# Fitting a minibinder to an OmpR/PhoB-type domain

The surface this binder covers combines a helical face, a neighbouring strand and nearby loops, mixing positively charged side chains with nonpolar patches. It belongs to an OmpR/PhoB-type domain-containing protein from an unclassified Arthrobacter.

Target sequence: MQLAAPTGSPSLSRRAVRYEGSYGSIELRGSTLRINGAPVRLAPAPLAVFGALLEARGAVLTRAHLASILPGVADAHALDMTVSRLRKALPDPRLVATVVKRGYRIPV

Starting binder, 82 residues: SYKDVADVVESFIKEYGSELDEDFLDHLKSSAKAIKKMSDEDIEDMADVIKWTAGDNPENKEVKEKLLKLIEKELEEAKANQ

Predicted structure:
């Protein structure tokens, strides 16, 4: 029987995206997020934003880019509000940094 | 009402806009316009966006804190009248 949370095999479980950032050790496997080993629950839109930032591995993603890949997010204001909700759900809101006039990133 | 937050921001821009960095000023102008079209719940979230944006750049911190207090006061008054 496979473990309740997928732990690594790409053919039998989803691969984890892992990132060591300035404000924590982050692991995302499917929809299961852990930060410093502790589970973190995110609503679908915040989770999609964080996942994209995590896959960017510290690079800045523009507001337009993030809005274009997220369901139900039509413009940059809606994205900024989603990021606000994301920060409130994270154990450390500094895990998501604003890059003024450009977009967002996870600090390295 | 919650939409009065837009009026607070617009009035602040007129009085203190010259004391703000250009990026934050642009953010405030865009935010005030957006708030006029938002639900009350979304306005609270937008106020948090303004707060985080102010903190991301510490330039003119004293002026920015004045704005944040005015916004907080307006939101508390709107909640009390609901």

All structures and binding outcomes here are computed, not measured in a laboratory. The binder meets the target mainly through its helices 2 and 3. Each candidate makes replacements in the parent sequence, meaning the best binder so far, and is compared with it. Replacements are carried forward only where stated.

## 1. Val49→Trp

Val49, in helix 3, rests against target Asp80 and Met81. What does tryptophan do here?

Prediction: Computed binding goes down. No reliable complex emerges, perhaps because the double ring needs more room than this spot offers.

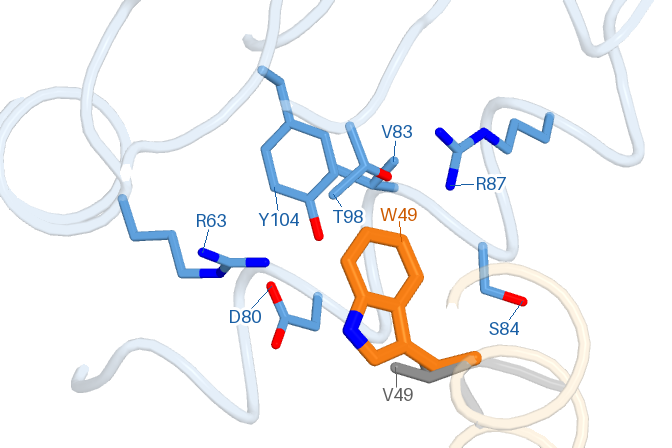
Val49→Trp overlaid on the parent pose near target Asp80, Ser84 and Arg87, with the old side chain gray, the new orange and target residues blue. The close-ups each come from a single predicted structure, whose polar contacts are dashed; the text goes by what most predictions agree on, which may be fewer bonds.

## 2. Ala34→Gln

Ala34, in helix 2, grazes target His77. How does a longer, polar side chain fare?

Prediction: The replacement is expected to hurt. The binder's placement becomes uncertain; glutamine may crowd the histidine.

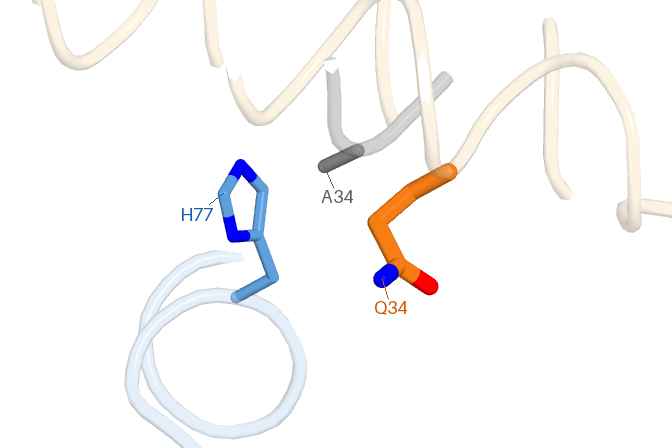
Ala34→Gln beside target His77.

## 3. Trp52→Leu

Trp52, in helix 3, lies against target Arg87 and Pro93. What happens with leucine?

Prediction: This candidate is less likely to bind, by the model, and has no dependable pose. Leucine probably cannot cover the surface that a broad ring does.

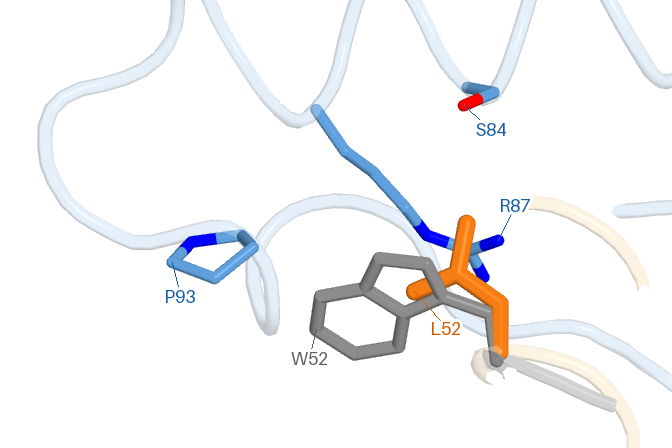
Trp52→Leu overlaid on the parent pose, with target Ser84, Arg87 and Pro93.

## 4. Ser30→Gly

Ser30, in helix 2, hydrogen-bonds to target His77 through both side chain and backbone. What follows from removing the side chain?

Prediction: A weaker binder is expected, with no clear docking position. Glycine lacks the hydroxyl and may also loosen the helix.

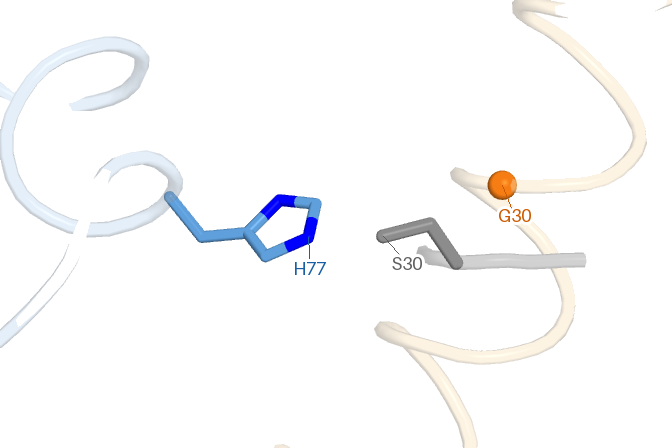
Ser30→Gly beside target His77.

## 5. Val9→Ile, Glu22→Asp, Ser31→Ala, Ile35→Met

Ser31 brushes target His77, while its helix 2 companions Glu22 and Ile35, like Val9 in helix 1, make no lasting target contact. How does this combination compare?

Prediction: Computed binding rises sharply, and this becomes the parent sequence. Ala31 still only brushes His77, the others stay off the target, and binder Asp23 stops packing against target Lys101. These contacts do not explain the gain. The fold may be better supported, but no single replacement can be credited.

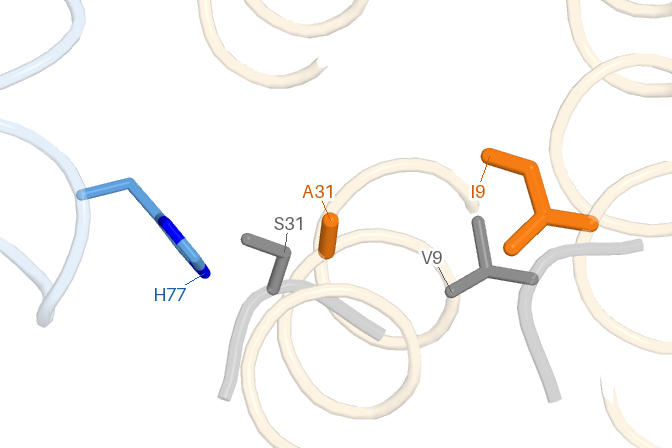
Ser31→Ala and Val9→Ile, with target His77.

## 6. Ser30→Ala, Ala31→Leu, Asp45→Glu, Met46→Ile

Ser30, Ala31 and Met46 all meet target His77, and Asp45, beside Met46 in helix 3, forms salt bridges with target Arg85 and Lys88. What does changing all four do?

Prediction: Binding is far less likely, by the model. The binder shifts, Ala30 and Ile46 leave His77, Leu31 grazes target Asp80, and Glu45 keeps Arg85 but loses Lys88. New contacts, including a hydrogen bond from binder His27 to Asp80, apparently cannot compensate.

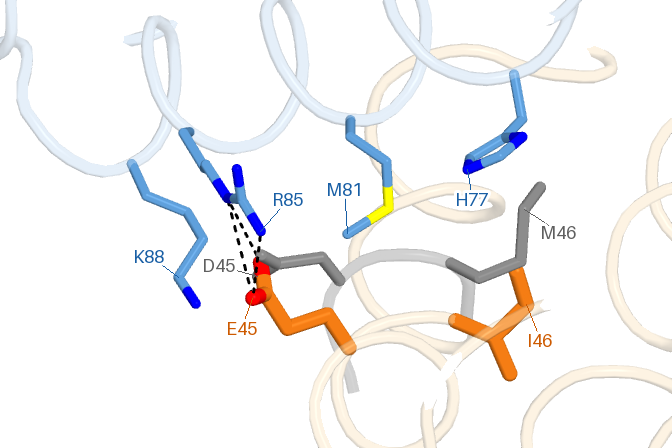
Asp45→Glu and Met46→Ile, with target His77, Met81, Arg85 and Lys88.

## 7. Asp45→Ser

Asp45 pairs with target Arg85 and Lys88. How does a small, neutral serine compare?

Prediction: It is expected to hurt badly. No convincing complex forms, suggesting that negative charge helps position the binder on this basic patch.

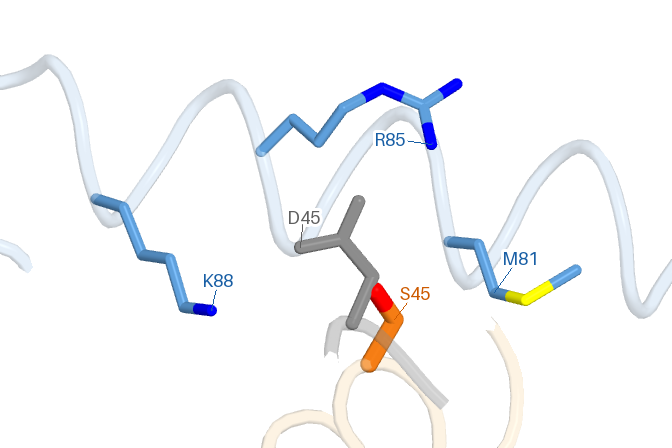
Asp45→Ser near target Met81, Arg85 and Lys88.

## 8. Ala34→Leu, Asp42→Glu, Met46→Leu, Trp52→Phe

Ala34 and Met46 adjoin target His77. Along helix 3, Asp42 meets target Met81 and Arg85, and Trp52 covers Arg87 and Pro93. What if their shapes change while their chemical classes stay?

Prediction: Computed binding falls steeply, leaving the pose unresolved. Shape probably matters as well as chemistry, though the loss cannot be assigned to one replacement.

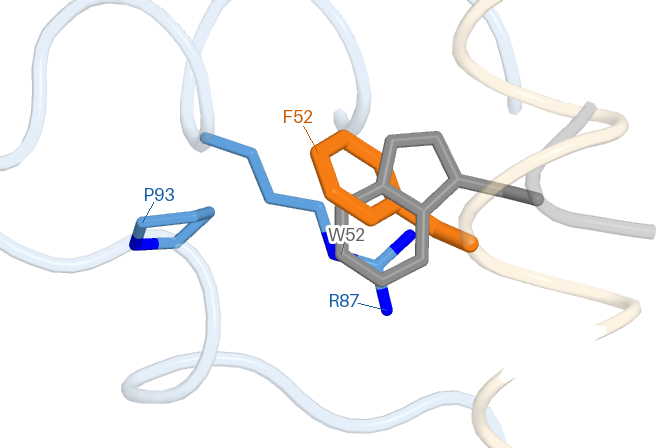
Trp52→Phe beside target Arg87 and Pro93.

## 9. Asp45→Gln

Asp45 offers a carboxylate to target Arg85 and Lys88. What happens with an amide, which can also hydrogen-bond?

Prediction: A much weaker binder is expected, without a trustworthy pose. Like serine, glutamine cannot form salt bridges, which plausibly explains both results.

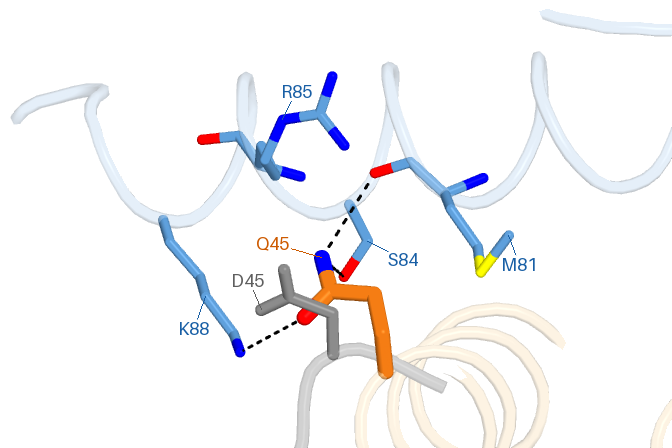
Asp45→Gln near target Met81, Ser84, Arg85 and Lys88.

## 10. Trp52→Phe

Trp52 spans target Arg87 and Pro93. What does the smaller ring do on its own?

Prediction: Computed binding drops. Phe52 keeps both partners and adds target Ser84, but binder Asp45 loses its bridge to target Lys88, even as other contacts form. Together with the leucine result, this suggests that tryptophan's size matters.

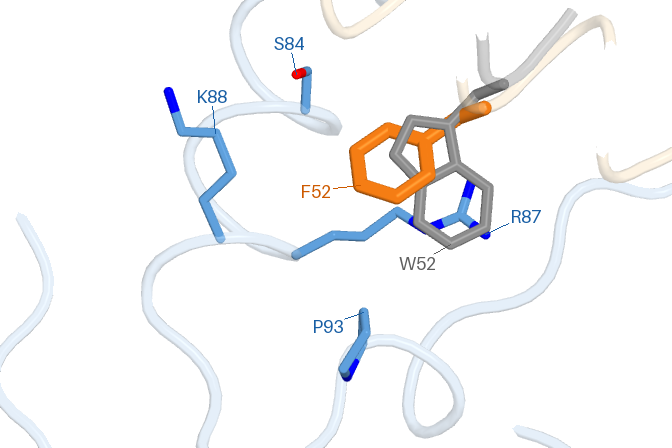
Trp52→Phe among target Ser84, Arg87, Lys88 and Pro93.

## 11. His27→Phe, Ser30→Gly, Ala31→Ile, Asp56→Glu

In helix 2, His27 has no stable target partner, while Ser30 and Ala31 meet target His77. Asp56, in helix 3, hydrogen-bonds to target Thr98. How does this set fare?

Prediction: It is much less likely to bind, by the model, and cannot be placed reliably. Ser30→Gly, unfavorable alone earlier, may contribute.

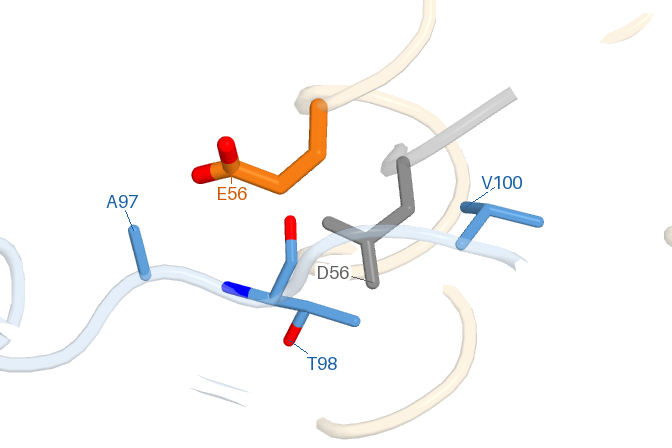
Asp56→Glu beside target Ala97, Thr98 and Val100.

## 12. Ser30→Asn

Ser30 hydrogen-bonds to target His77. What does another polar side chain do?

Prediction: Computed binding plunges, and no clear pose remains. With glycine also unfavorable, the site seems to need serine's combination of a hydroxyl and short reach.

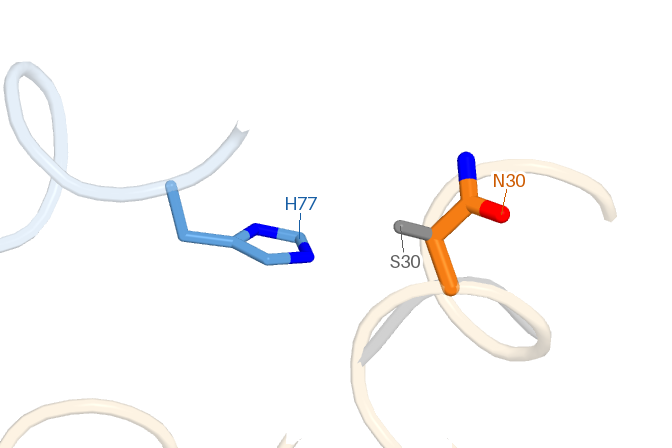
Ser30→Asn overlaid on the parent pose, beside target His77.

## 13. Gly55→Ile

Gly55, in helix 3, makes no consistent target contact. What comes of adding a branched, nonpolar side chain?

Prediction: The replacement is expected to help, and it joins the parent sequence. Ile55 also stays off the target. Elsewhere, binder Asp23 packs against target Val100 and Lys101, binder Asp26 takes over its salt bridge to Lys101, and binder Asp48 loses one to target Lys88. The benefit is probably indirect, perhaps from a steadier helix without glycine.

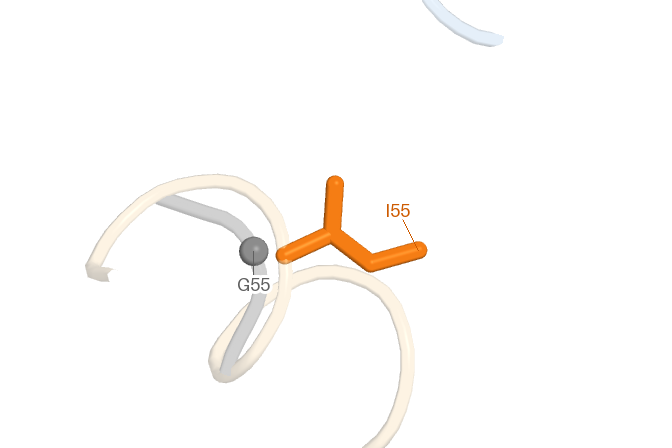
Gly55→Ile, with the previous binder overlaid on the new pose and no target residue near enough to draw.

## 14. His27→Phe

His27 now lightly touches target Val100. How does a nonpolar ring compare?

Prediction: A stronger binder is expected, and it becomes the parent sequence. Phe27 settles against Val100, a hydrophobic match that likely explains the gain. Binder Asp42 also trades its bridge to target Arg85 for packing against Met81. Candidate 11 included this same replacement, so a group's outcome need not describe each member.

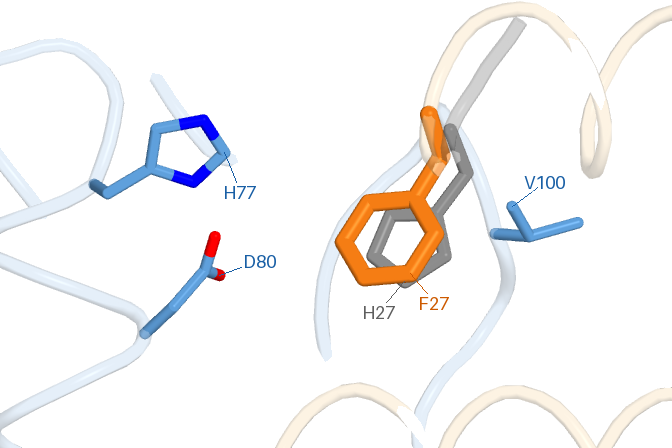
His27→Phe near target His77, Asp80 and Val100.

## 15. Met46→Ala

Met46 lies across target His77 and Met81. What does trimming it to a methyl group do?

Prediction: Computed binding goes far down. Ala46 retains Met81 but no longer reaches His77, probably leaving a gap that the long, flexible methionine fills.

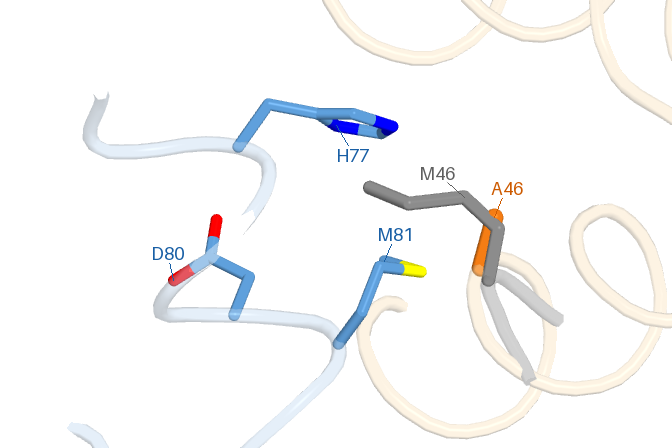
Met46→Ala near target His77, Asp80 and Met81.

## 16. Thr53→Glu

Thr53, in helix 3, sits against target Thr98 and Val100. What happens when it becomes longer and charged?

Prediction: The change is expected to hurt greatly. Glu53 gains a salt bridge to target Arg63, but binder Asn57 loses its hydrogen bonds to the backbone of Thr98 and Val100, and binder Phe27 loses its packing against Val100. The new charge pair seems a poor trade for that close fit.

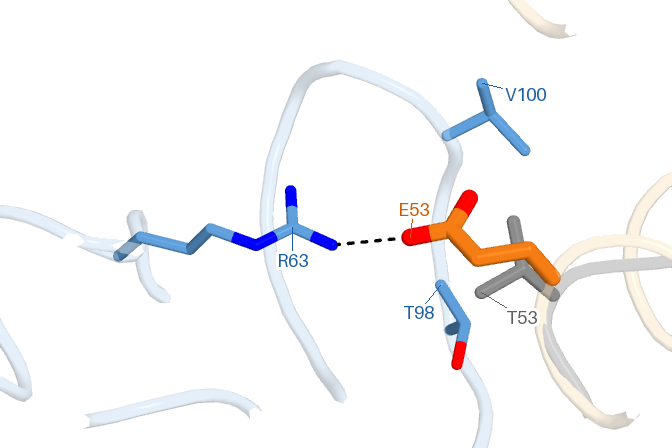
Thr53→Glu with target Arg63, Thr98 and Val100.

## 17. Phe24→Leu

Phe24, in helix 2, only skims target Val100. How does leucine fare there?

Prediction: Binding is less likely, by the model. Leu24 still skims Val100, but binder Asp26 loses its bridge to target Lys101, and binder Asn57 its hydrogen bond to Val100. The ring may brace the surrounding binder structure.

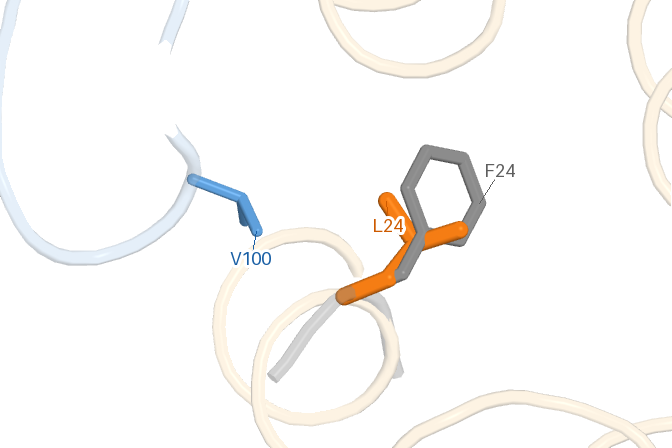
Phe24→Leu beside target Val100.

## 18. Phe24→Tyr

Phe24 sits just within reach of target Val100. What if its ring gains a hydroxyl?

Prediction: Computed binding is about the same, and the parent sequence keeps phenylalanine. Tyr24 makes the same glancing contact, although binder Phe27 stops packing against Val100. Either aromatic ring could plausibly serve as a brace.

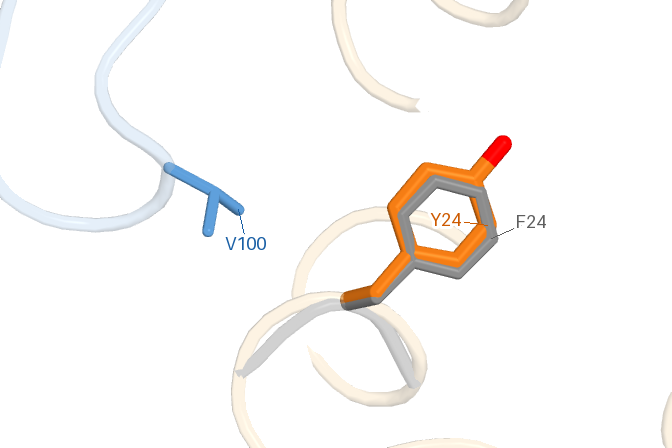
Phe24→Tyr beside target Val100.

## 19. Phe24→Ile, Ala31→Leu, Asp45→Tyr, Asp56→Glu

Phe24 and Ala31 graze target Val100 and His77, respectively. Asp45 engages target Met81, Ser84 and Lys88, while Asp56 engages target Arg87, Ala97 and Thr98. What do these replacements do together?

Prediction: A far weaker binder is expected. Ile24, Leu31 and Tyr45 pack more extensively and Glu56 keeps its partners, yet the Lys88 bridge disappears, and binder Phe27, Thr53 and Asn57 each lose a contact with Val100. The extra packing apparently cannot offset those losses, though individual effects remain unseparated.

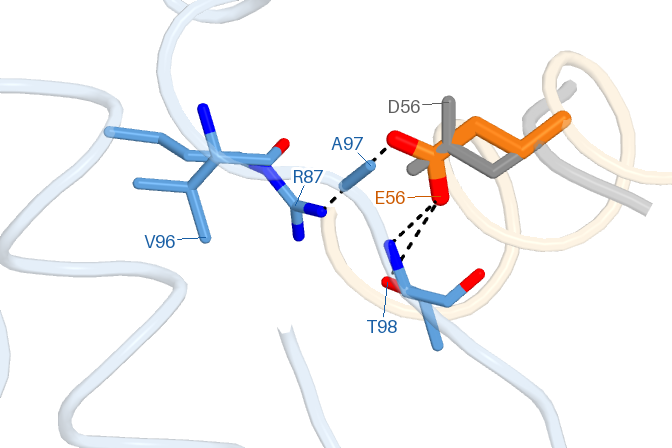
Asp56→Glu with target Arg87, Val96, Ala97 and Thr98.

## What this target wants from a binder

Candidate 14 is the best overall, with predicted binding far above that of the starting design. It carries Val9→Ile, Glu22→Asp, His27→Phe, Ser31→Ala, Ile35→Met and Gly55→Ile.

Final sequence: SYKDVADVIESFIKEYGSELDDDFLDFLKSAAKAMKKMSDEDIEDMADVIKWTAIDNPENKEVKEKLLKLIEKELEEAKANQ

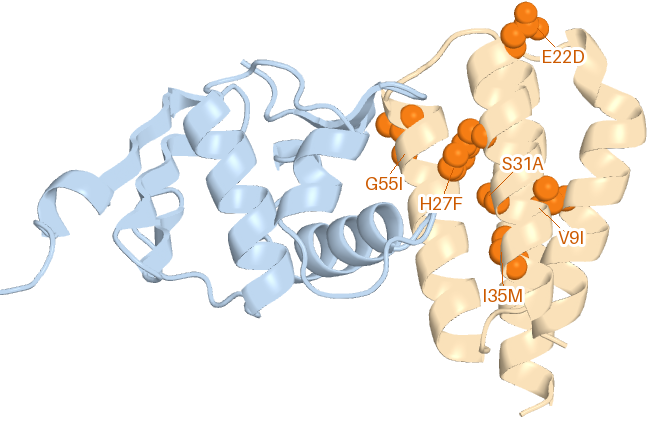
The final complex, with the target pale blue, the binder pale orange and side chains that differ from the start as orange spheres.

Around target His77, Asp80 and Met81, the predictions favor closely fitted binder side chains: a short hydroxyl at Ser30, a small Ala34, a long nonpolar Met46 and a compact Val49. For target Lys88 and Arg87, they favor the negative charges of binder Asp45 and Asp56, with the broad ring of Trp52 covering target Arg87, Pro93 and Arg94.

Along target Thr98 to Lys101, the favored binder provides hydrophobic packing from Phe27, a compact Thr53, hydrogen bonds from loop residue Asn57 to the target backbone, and a salt bridge from Asp26. An aromatic residue at binder position 24 and isoleucine rather than glycine at 55 appear to help indirectly.

The predictions argue against adding bulk at binder positions 30, 34 or 49, shrinking 30, 46 or 52, neutralizing 45, or placing glutamate at 53. They also disfavor gaining new contacts at the expense of those around target His77 and Val100.